Design review of an antibody Fv against an ArsR family transcriptional regulator

The target was an ArsR family transcriptional regulator from Bacteroidales, or possibly one domain of it: MDVNYKIIDTRRIMDYISSCPEAVLVEDIIRHSGADKLRVYPALFELEQSGWLEVTEREELGAPMMVRQQR

The starting Fv, numbered sequentially along VH and along VL, was: VH: QVQLVQSGAEVKKPGASVKVSCKGSGYTFTSHNMHWVRQAPGQRLEWIGEIYPAIGNTKYNQKFKGRVTLTVDISASTAYMELSSLRSEDTAVYYCARGNPELGSSFDIWGQGTLVTVSS VL: DVVMTQSPLSLPVTPGEPASISCRSSQSLYLFMGMILLNWYLQKPGQSPQLLIYGASNRASGVPDRFSGSGSGTDFTLKISRVEAEDVGVYYCMQSLRRPYTFGQGTKVEIK

Backbone model:
């Protein structure tokens, strides 16, 4: 069976966010989640579109800066 | 082969604490979250919480708020669950289980279970 | 909390016949394409639970193809096409979408 890196990295990102009591920096997700950094922003986009995640702060150019699991 | 081996059965009095260990082998300990699940006699499985071993972050079921502490010793590849202020209702088999992110954090490997009996 | 409800709770079967177990969640377990966070476990008598199905429909390693899972939202089914004596035990569904992770009540399958 082929390894599905999208599923693995999405799950790692979700697990990291869920383990944090407050909103988290995307920089910390890249550093600590174990997900490939090139898949972090695409995964955050899909998680936001699904309603699992909300972006609480954005960089000046609009990229997510801080996120948390949607209530 | 991947294996989780737990500490032995415990008998405790109400109000005491218990600490159960879970030693992992056959995999990189920090690559998977460790979960704890219990099963009281005749009851369904109940999730207690999880720990992310690489950084020590934890998440607990609110039902156990304030009574459970999850820790790890990375150098020993061992996770611990401590449950305090024990009550007779805490009598159960306690399991550790590895969450596998490739499998959507399903629990693909389980420890053998540790019976904790709380009686006067 | 996501409530998981199984039926039936007791399922006596004759060897060689099919069995079907239902699991319903109080919230959709569909996240997006390829991620449905519903799992099935079997706990044989005197043993720890073992993973049977992940992602609603994927068999775990070593699980015979007589086991199959289906469902994509809130209604899920585990089927055993031909029950064997080694299949007795309690079957649990679990969701891993939202903490706390929650299990169904269990379905006890036994040979009659």
């Amino acid at each position: 069976m082929d390894v599905n890196y999208k599923i693995i990295d999405t799950r790692r990102i979700m697990d990291y966010i869920s383990s944090c009591p407050e909103a988290v920096l995307v920089e910390d997700i890249i550093r600590h989640s174990g997900a490939d950094k090139l898949r972090v922003y695409p995964a955050l986009f899909e998680l936001e579109q699904s309603g699992w995640l909300e972006v609480t702060e954005r960089e000046e150019l609009g990229a997510p800066m801080m996120v948390r699991q949607q209530r | 082969q991947v294996q989780l081996v737990q500490s032995g059965a415990e008998v405790k009095k109400p109000g005491a604490s218990v600490k159960v260990s879970c030693k992992g082998s056959g995999y990189t300990f920090t690559s998977h979250n460790m979960h704890w699940v219990r099963q009281a006699p005749g009851q369904r499985l109940e999730w207690i919480g999880e720990i992310y071993p690489a950084i020590g972050n934890t998440k607990y079921n609110q039902k156990f708020k304030g009574r459970v502490t999850l820790t790890v010793d990375i150098s020993a590849s061992t996770a611990y669950m401590e449950l305090s202020s024990l009550r007779s209702e805490d009598t159960a088999v306690y399991y550790c289980a590895r969450g596998n992110p490739e499998l959507g954090s399903s629990f693909d490997i389980w420890g053998q279970g540790t019976l904790v009996t709380v009686s006067s | 909390d996501v409530v998981m409800t199984q039926s039936p709770l007791s399922l006596p079967v004759t060897p060689g016949e099919p069995a079907s177990i239902s699991c319903r969640s109080s919230q959709s377990l569909y996240l997006f394409m390829g991620m449905i966070l519903l799992n099935w476990y079997l706990q044989k008598p005197g043993q720890s639970p073992q993973l049977l199905i992940y992602g609603a429909s994927n068999r775990a390693s070593g699980v015979p193809d007589r086991f199959s899972g289906s469902g994509s939202g809130t209604d899920f089914t585990l089927k055993i096409s031909r029950v064997e004596a080694e299949d007795v035990g309690v079957y649990y569904c679990m969701q891993s979408l939202r903490r706390p992770y929650t299990f169904g009540q269990g379905t006890k399958v036994e040979i009659k």

All structures and binding effects described here came from computational prediction, and none was measured.

The first trial combined VH Pro101→Tyr in CDR-H3 with VL Leu97→Phe in CDR-L3. The pair hurt predicted binding to the target. The proline had rested against target Arg11 and Arg12; the tyrosine kept both, reached target Ile8 and hydrogen-bonded to target Asp15. VL Phe97 stayed against target Trp52 and added a backbone hydrogen bond to it. In CDR-H2, VH Lys59 gained a bond to the backbone of target Ser18, but VH Tyr52 and Ile55 left target Tyr16, and VH Asn57 lost its bond to target Ser19. Those losses may have outweighed the gains, though neither swap could be blamed alone.

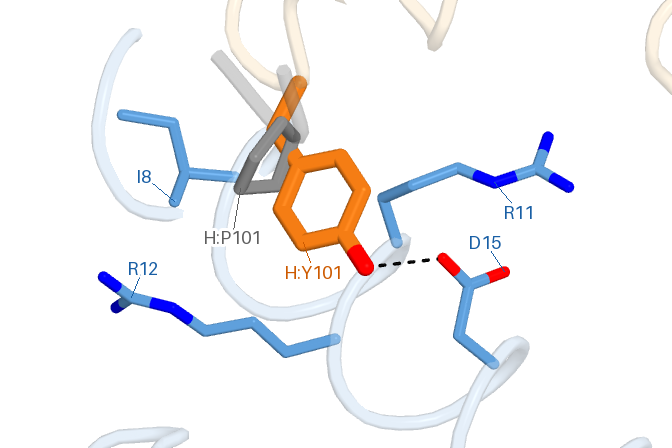
VH Pro101→Tyr is shown with the old side chain in gray, the new one in orange, and target Ile8, Arg11, Arg12 and Asp15 in blue. In every panel, a dashed line is a polar contact in that particular model; the text follows the consensus of the predictions, so the two can differ.

Against the starting design, the VH Pro101→Ala variant lost heavily on predicted affinity. Where proline had lain against target Arg11 and Arg12, the alanine variant could not be placed reliably on the target, so there were no new contacts to compare. Proline restricts the backbone, and removing its ring may have loosened CDR-H3.

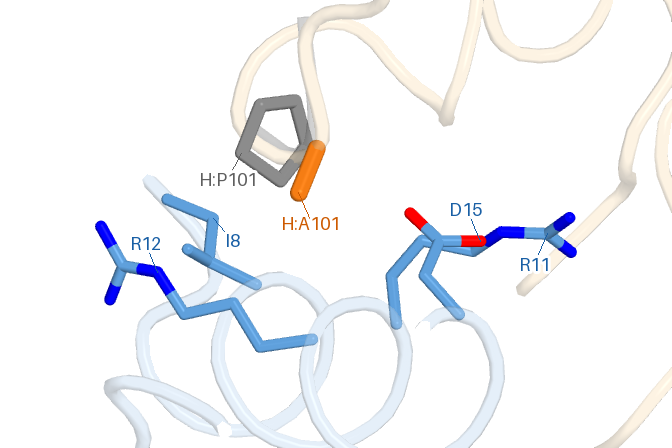
VH Pro101→Ala is shown beside target Ile8, Arg11, Arg12 and Asp15.

VH Ile55→Tyr with VH Glu102→Ile, modelled against the target, gave a large loss in predicted affinity. VH Ile55 in CDR-H2 had touched target Tyr16, and VH Glu102 in CDR-H3 had touched target Ile8. An aromatic ring beside tyrosine and a hydrophobic chain beside isoleucine looked chemically reasonable, yet no dependable binding arrangement emerged, and the responsible swap remained unknown.

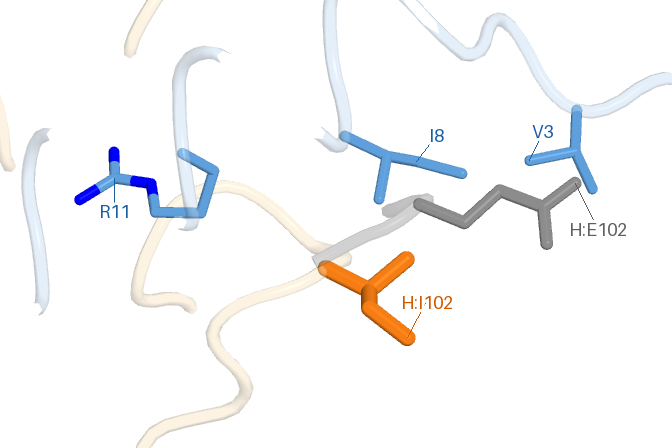
VH Glu102→Ile is shown with target Val3, Ile8 and Arg11.

VH Ser106→Ala, in CDR-H3, was flagged as a predicted affinity gain. Neither serine nor alanine made lasting contact with the target, so direct contacts did not explain it. Removing the hydroxyl may have helped the loop settle into a suitable shape. The swap was carried forward, and this variant became the best design so far.

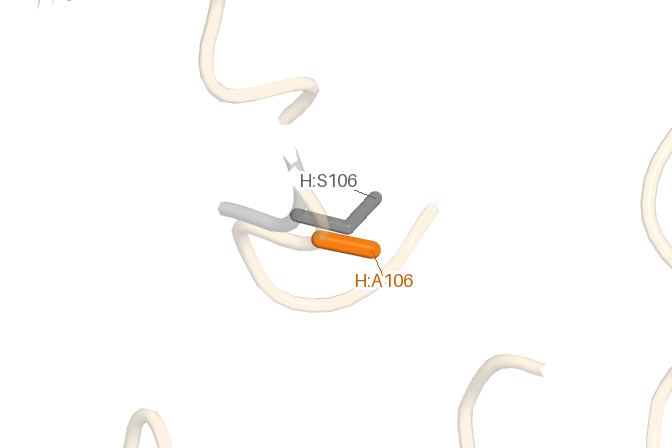
VH Ser106→Ala is shown, with no target residue near enough to be drawn.

VH Pro101→Ala was then tried with VH Ala106 in place, and the modelled interface was less stable than that of the best design so far. In this background proline touched target Arg11, while alanine touched both Arg11 and Ile8. The added contact did not make up for the swap, which again suggested that proline mattered through the shape it gave the loop.

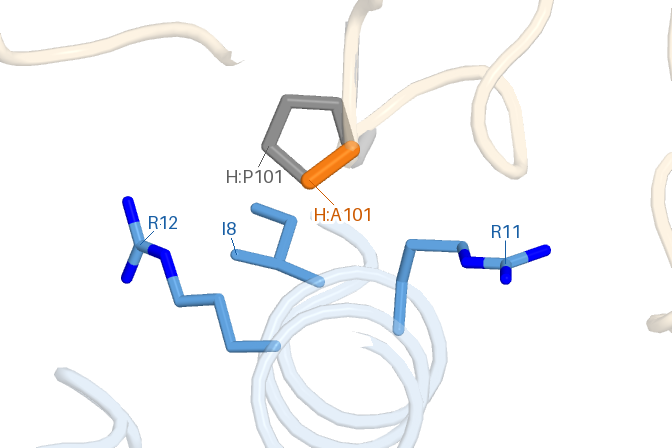
VH Pro101→Ala is shown near target Ile8, Arg11 and Arg12.

A variant with VL Ser96→Asp and VL Arg98→Thr, both in CDR-L3, was expected to bind far more weakly than the best design so far. The aspartate kept serine's backbone hydrogen bond to target Arg11 and added a salt bridge to it. The threonine, however, lost the bond that the longer arginine had made to the backbone of target Gln70. VH Pro101 also parted from target Arg11, and VL Phe32 replaced VL Leu31 against target Leu47. A new charge pair was not enough to carry the combination, although the two swaps were not tested separately.

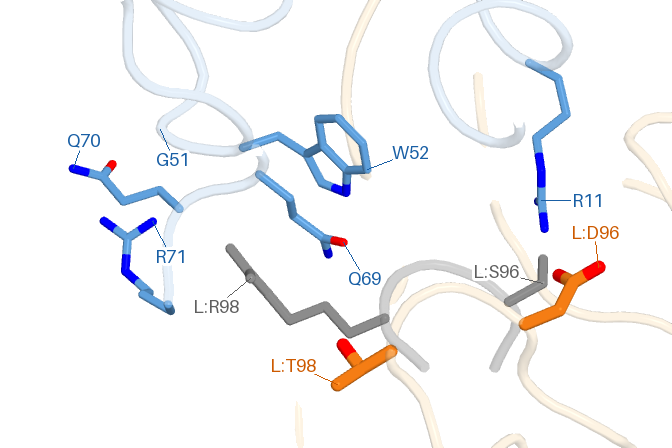
VL Ser96→Asp and VL Arg98→Thr are shown with target Arg11, Trp52, Gln69, Gln70 and Arg71.

Next came VH Pro101→Tyr together with VH Gly104→Asp. They badly hurt predicted binding. Both original residues had engaged target Arg11, the proline by packing and the glycine through a backbone hydrogen bond. The variant yielded no trustworthy model of the complex, so there was no evidence that the aspartate paired with that arginine. Replacing a proline and a glycine at once may have altered the conformation of CDR-H3.

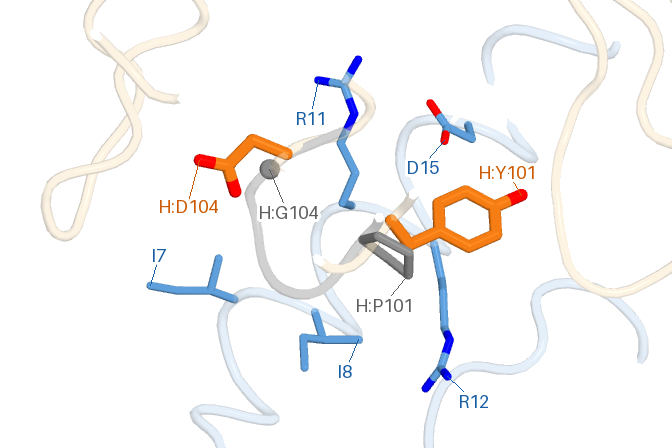
VH Pro101→Tyr and VH Gly104→Asp are shown with target Ile7, Ile8, Arg11, Arg12 and Asp15.

Against the best design so far, the VL Arg99→Tyr variant lost on predicted affinity. This CDR-L3 arginine had formed a salt bridge with target Asp15 and had both packed against and hydrogen-bonded to target Ser18. Tyrosine kept only the packing. The swap removed a positive charge from the vicinity of target Arg11, but the salt bridge and hydrogen bond were apparently worth more than relief from that repulsion.

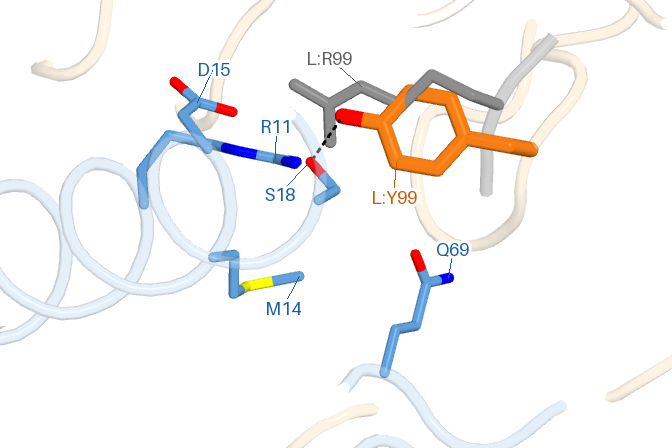
VL Arg99→Tyr is shown with target Arg11, Met14, Asp15, Ser18 and Gln69.

VL Phe32→Trp in CDR-L1, assessed against the target, gave a loss in computed affinity. Phenylalanine had lain against target Lys6, Thr10 and Glu46. Tryptophan kept these neighbours and extended to target Leu47, while VL Met35 lost contact with target Arg11. The bigger ring may have fitted this surface less well and disturbed the packing around it.

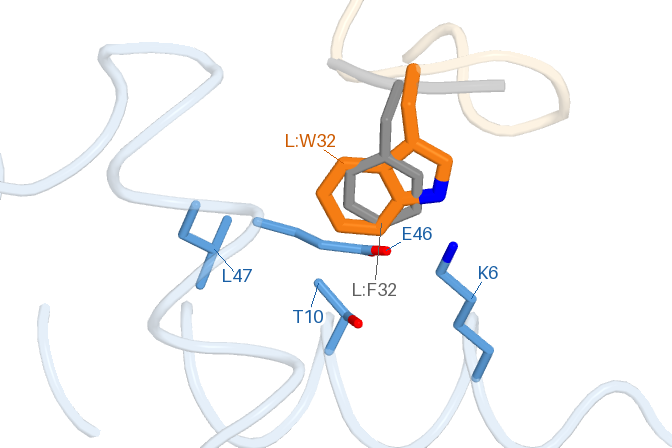
VL Phe32→Trp is shown against target Lys6, Thr10, Glu46 and Leu47.

VH Tyr52→Phe in CDR-H2 registered as roughly neutral for predicted affinity. Tyrosine had hydrogen-bonded to the backbone of target Ser33, whereas phenylalanine, lacking the hydroxyl, lay against target Asp15 and Ser19. The new packing seemed to compensate for the lost bond. With no advantage to the swap, tyrosine stayed.

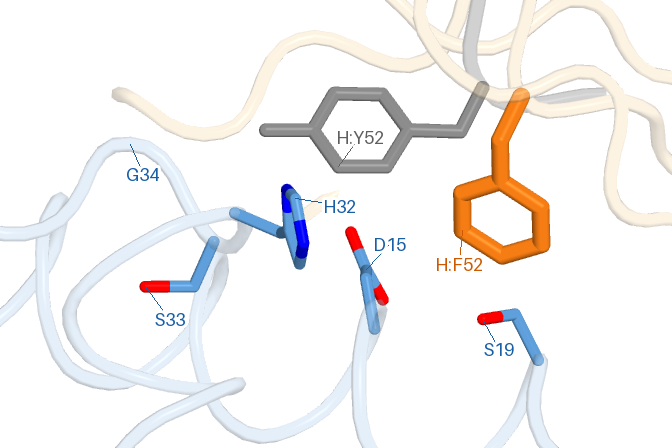
VH Tyr52→Phe is shown with target Asp15, Ser19, His32 and Ser33.

After VH Ser105→Phe and VL Met35→Ile, the interface was predicted to be much less stable. The small CDR-H3 serine had sat against target Arg11, and the flexible CDR-L1 methionine had spanned target Ile7, Thr10 and Arg11. The variant's position on the target was too uncertain to reveal new contacts. Crowding by the phenyl ring or the shorter reach of the branched isoleucine could each have contributed.

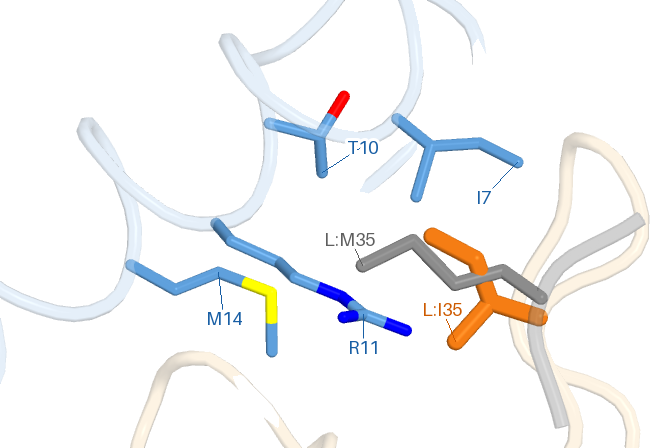
VL Met35→Ile is shown with target Ile7, Thr10, Arg11 and Met14.

The VL Phe32→Asn variant was expected to bind the target more weakly than the best design so far. Asparagine gave up the ring's contacts with target Lys6, Thr10 and Glu46 and touched target Ser50 instead. VL Met33 took over at target Thr10 and Glu46, while VL Leu31 lost target Leu47. Since both a smaller polar residue and the larger tryptophan had fared worse, the site appeared to suit a nonpolar ring of phenylalanine's size.

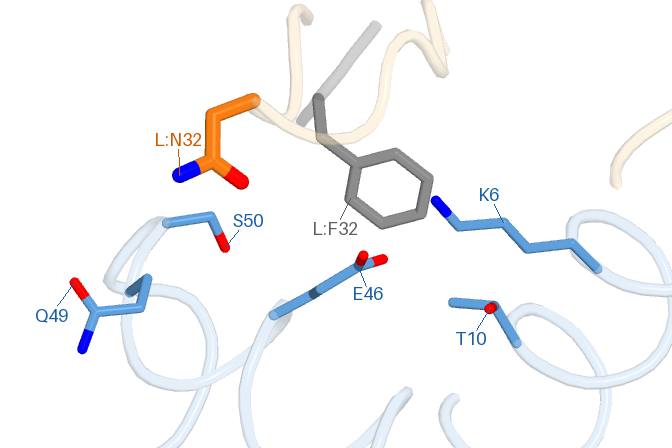
VL Phe32→Asn is shown with target Lys6, Thr10, Glu46, Gln49 and Ser50.

The following trial made the neighbouring swap, VL Met33→Glu. It helped predicted binding to the target. Neither side chain held a persistent contact with the target, which left the cause open. Glutamate may have suited an exposed loop position better, or offered some distant attraction to the target's basic residues. The swap joined VH Ala106 in the best design so far.

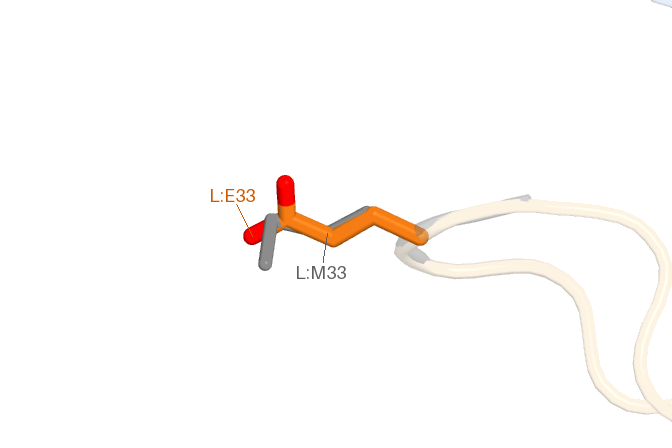
VL Met33→Glu is shown, with no target residue within drawing distance.

Against that updated design, a variant carrying VH Ile55→Met and VL Leu31→Gln lost by a wide margin on predicted affinity. VH Ile55 had touched target Tyr16, and VL Leu31 in CDR-L1 had occupied a largely hydrophobic patch formed by target Met14, Leu47, Ser50 and Trp52. No reliable complex was obtained. Putting a polar amide in that patch was a plausible cause, but the VH swap could not be cleared, particularly as the earlier pair involving VH Ile55 had also fared badly.

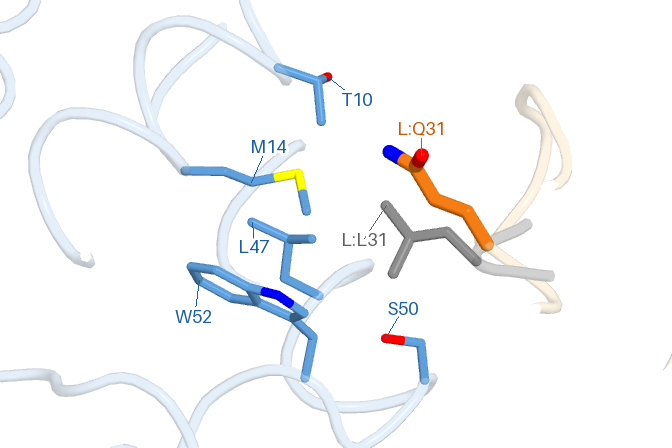
VL Leu31→Gln is shown among target Thr10, Met14, Leu47, Ser50 and Trp52.

VH Pro101→Glu, modelled against the target, produced a large loss in predicted affinity. Proline had packed against target Ile8, Arg11 and Arg12, but glutamate only grazed target Ile7 and Ile8 and paired with neither arginine. The Fv shifted on the target, gaining CDR-L1 contacts while VH Tyr52 lost its bond to the backbone of target Ser33 and VH Ile55 left target Tyr16. Complementary charge was apparently no substitute for proline's shape.

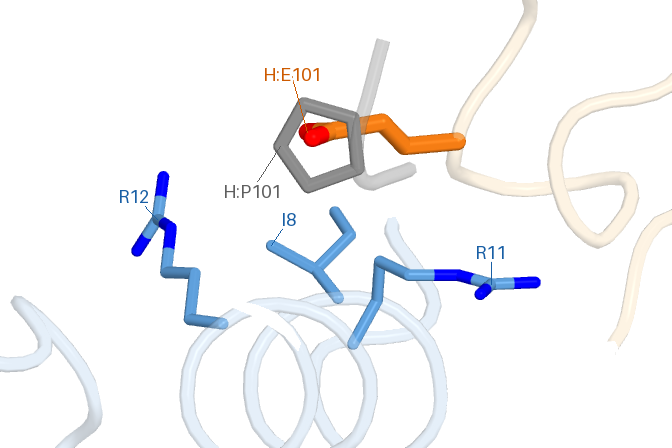
VH Pro101→Glu is shown with target Ile8, Arg11 and Arg12.

VH Tyr52→Asn with VH Pro101→Trp was flagged for a large predicted affinity loss. Tyrosine had hydrogen-bonded to the backbone of target His32 and Ser33, and the shorter asparagine found no lasting partner. Tryptophan kept proline's contacts with target Arg11 and Arg12, dropped Ile8 and hydrogen-bonded to Asp15. Despite some new contacts elsewhere in CDR-H3, VH Ile55, VH Asn57 and VL Arg99 lost their packing against target Tyr16, Ser19 and Ser18, respectively. As in the first trial, a large ring at VH position 101 coincided with lost CDR-H2 contacts, though again a second swap clouded the cause.

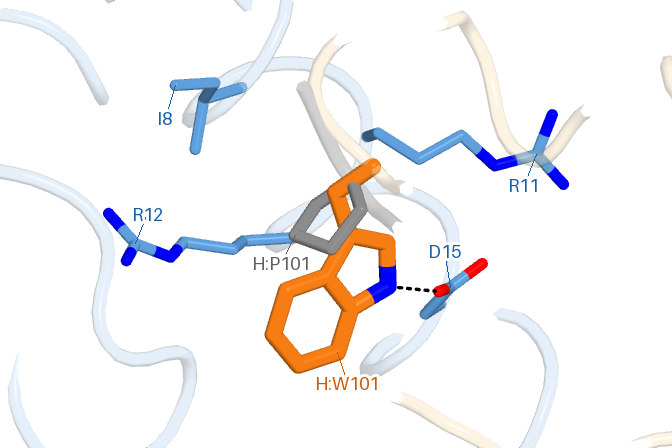
VH Pro101→Trp is shown beside target Ile8, Arg11, Arg12 and Asp15.

After VH Gly104→Leu in CDR-H3 and VL Tyr101→Phe in CDR-L3, the modelled interface was more stable. Both old residues had hydrogen-bonded to target Arg11, the glycine through its backbone. Leucine instead packed against target Ile7, and phenylalanine only brushed Arg11. VH Ser105 gained a hydrogen bond to target Asp15, and VH Tyr52 traded its bond to target Ser33 for packing against Asp15 and Ser19. VH Pro101 lost contact with target Arg11, and VH Glu50 no longer sat close to the like charge of target Asp15. New hydrophobic packing and better surroundings for that aspartate may have outweighed the lost bonds, but neither swap could be credited alone. Both were carried into the best design so far.

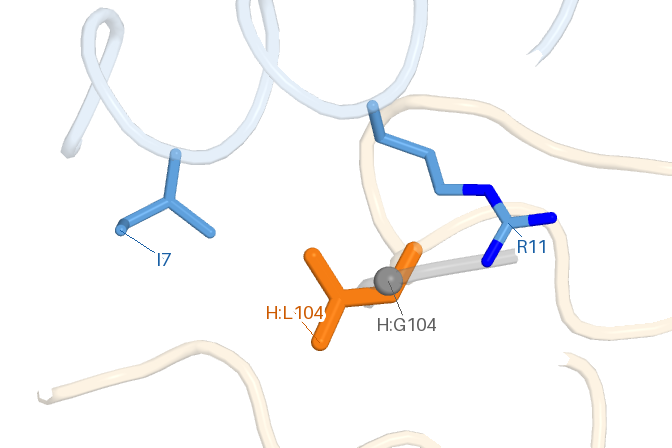
VH Gly104→Leu is shown with target Ile7 and Arg11.

A variant with VH Lys59→Leu and VL Glu33→Gln was expected to bind about as tightly as the best design so far. Before and after, VH position 59 only skimmed target Ser18 and VL position 33 only skimmed target Ile7, although VH Leu104 picked up a contact with target Arg11. Neither peripheral charge seemed essential, unless the two effects cancelled. The swaps were not kept.

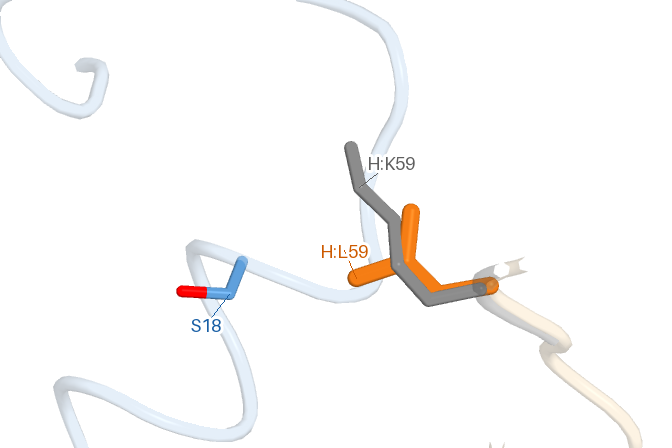
VH Lys59→Leu is shown next to target Ser18.

The best design overall carried VH Gly104→Leu, VH Ser106→Ala, VL Met33→Glu and VL Tyr101→Phe. It was predicted to bind far better than the starting Fv, and its interface was modelled with confidence.

Its sequence was: VH: QVQLVQSGAEVKKPGASVKVSCKGSGYTFTSHNMHWVRQAPGQRLEWIGEIYPAIGNTKYNQKFKGRVTLTVDISASTAYMELSSLRSEDTAVYYCARGNPELLSAFDIWGQGTLVTVSS VL: DVVMTQSPLSLPVTPGEPASISCRSSQSLYLFEGMILLNWYLQKPGQSPQLLIYGASNRASGVPDRFSGSGSGTDFTLKISRVEAEDVGVYYCMQSLRRPFTFGQGTKVEIK

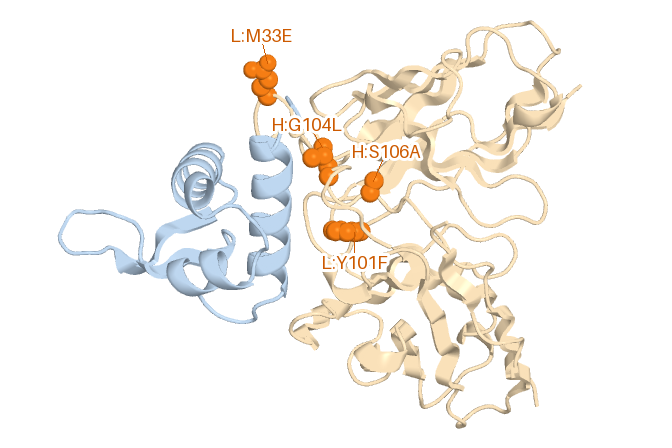
The whole final complex is shown with the target in pale blue, the Fv in pale orange and the side chains that differ from the start as orange spheres.

Taken together, the predictions favored nonpolar packing around a polar centre at target Arg11 and Asp15. In the final model, VL Leu31 and Leu97 lay against target Trp52, while VL Phe32, VL Met35 and VH Leu104 gathered around target Ile7. Single swaps gave the clearest preferences: proline at VH 101, phenylalanine at VL 32, and arginine at VL 99 to engage target Asp15 and Ser18. Small polar residues supplied further hydrogen bonds, from VH Ser105 to target Asp15, VL Ser96 to target Arg11 and VH Asn57 to target Ser19, though their individual value was not isolated. VH 52 accepted tyrosine or phenylalanine. Away from the main contacts, alanine was favored at VH 106 and a polar side chain at VL 33, while VH Leu104 and VL Phe101 were supported only as a pair.

The predictions argued against replacing VH Pro101, enlarging VL Phe32 or making it small and polar, and giving up the VL Arg99 salt bridge. With less certainty, because the swaps came in pairs, they also discouraged polarity at VL 31, bulk at VH 105 and changes to VH Ile55 or VL Met35. Every variant that introduced an acidic residue at a position contacting target Arg11 was predicted to bind far worse, so the models favored preserving loop shape and fit there over adding an opposite charge.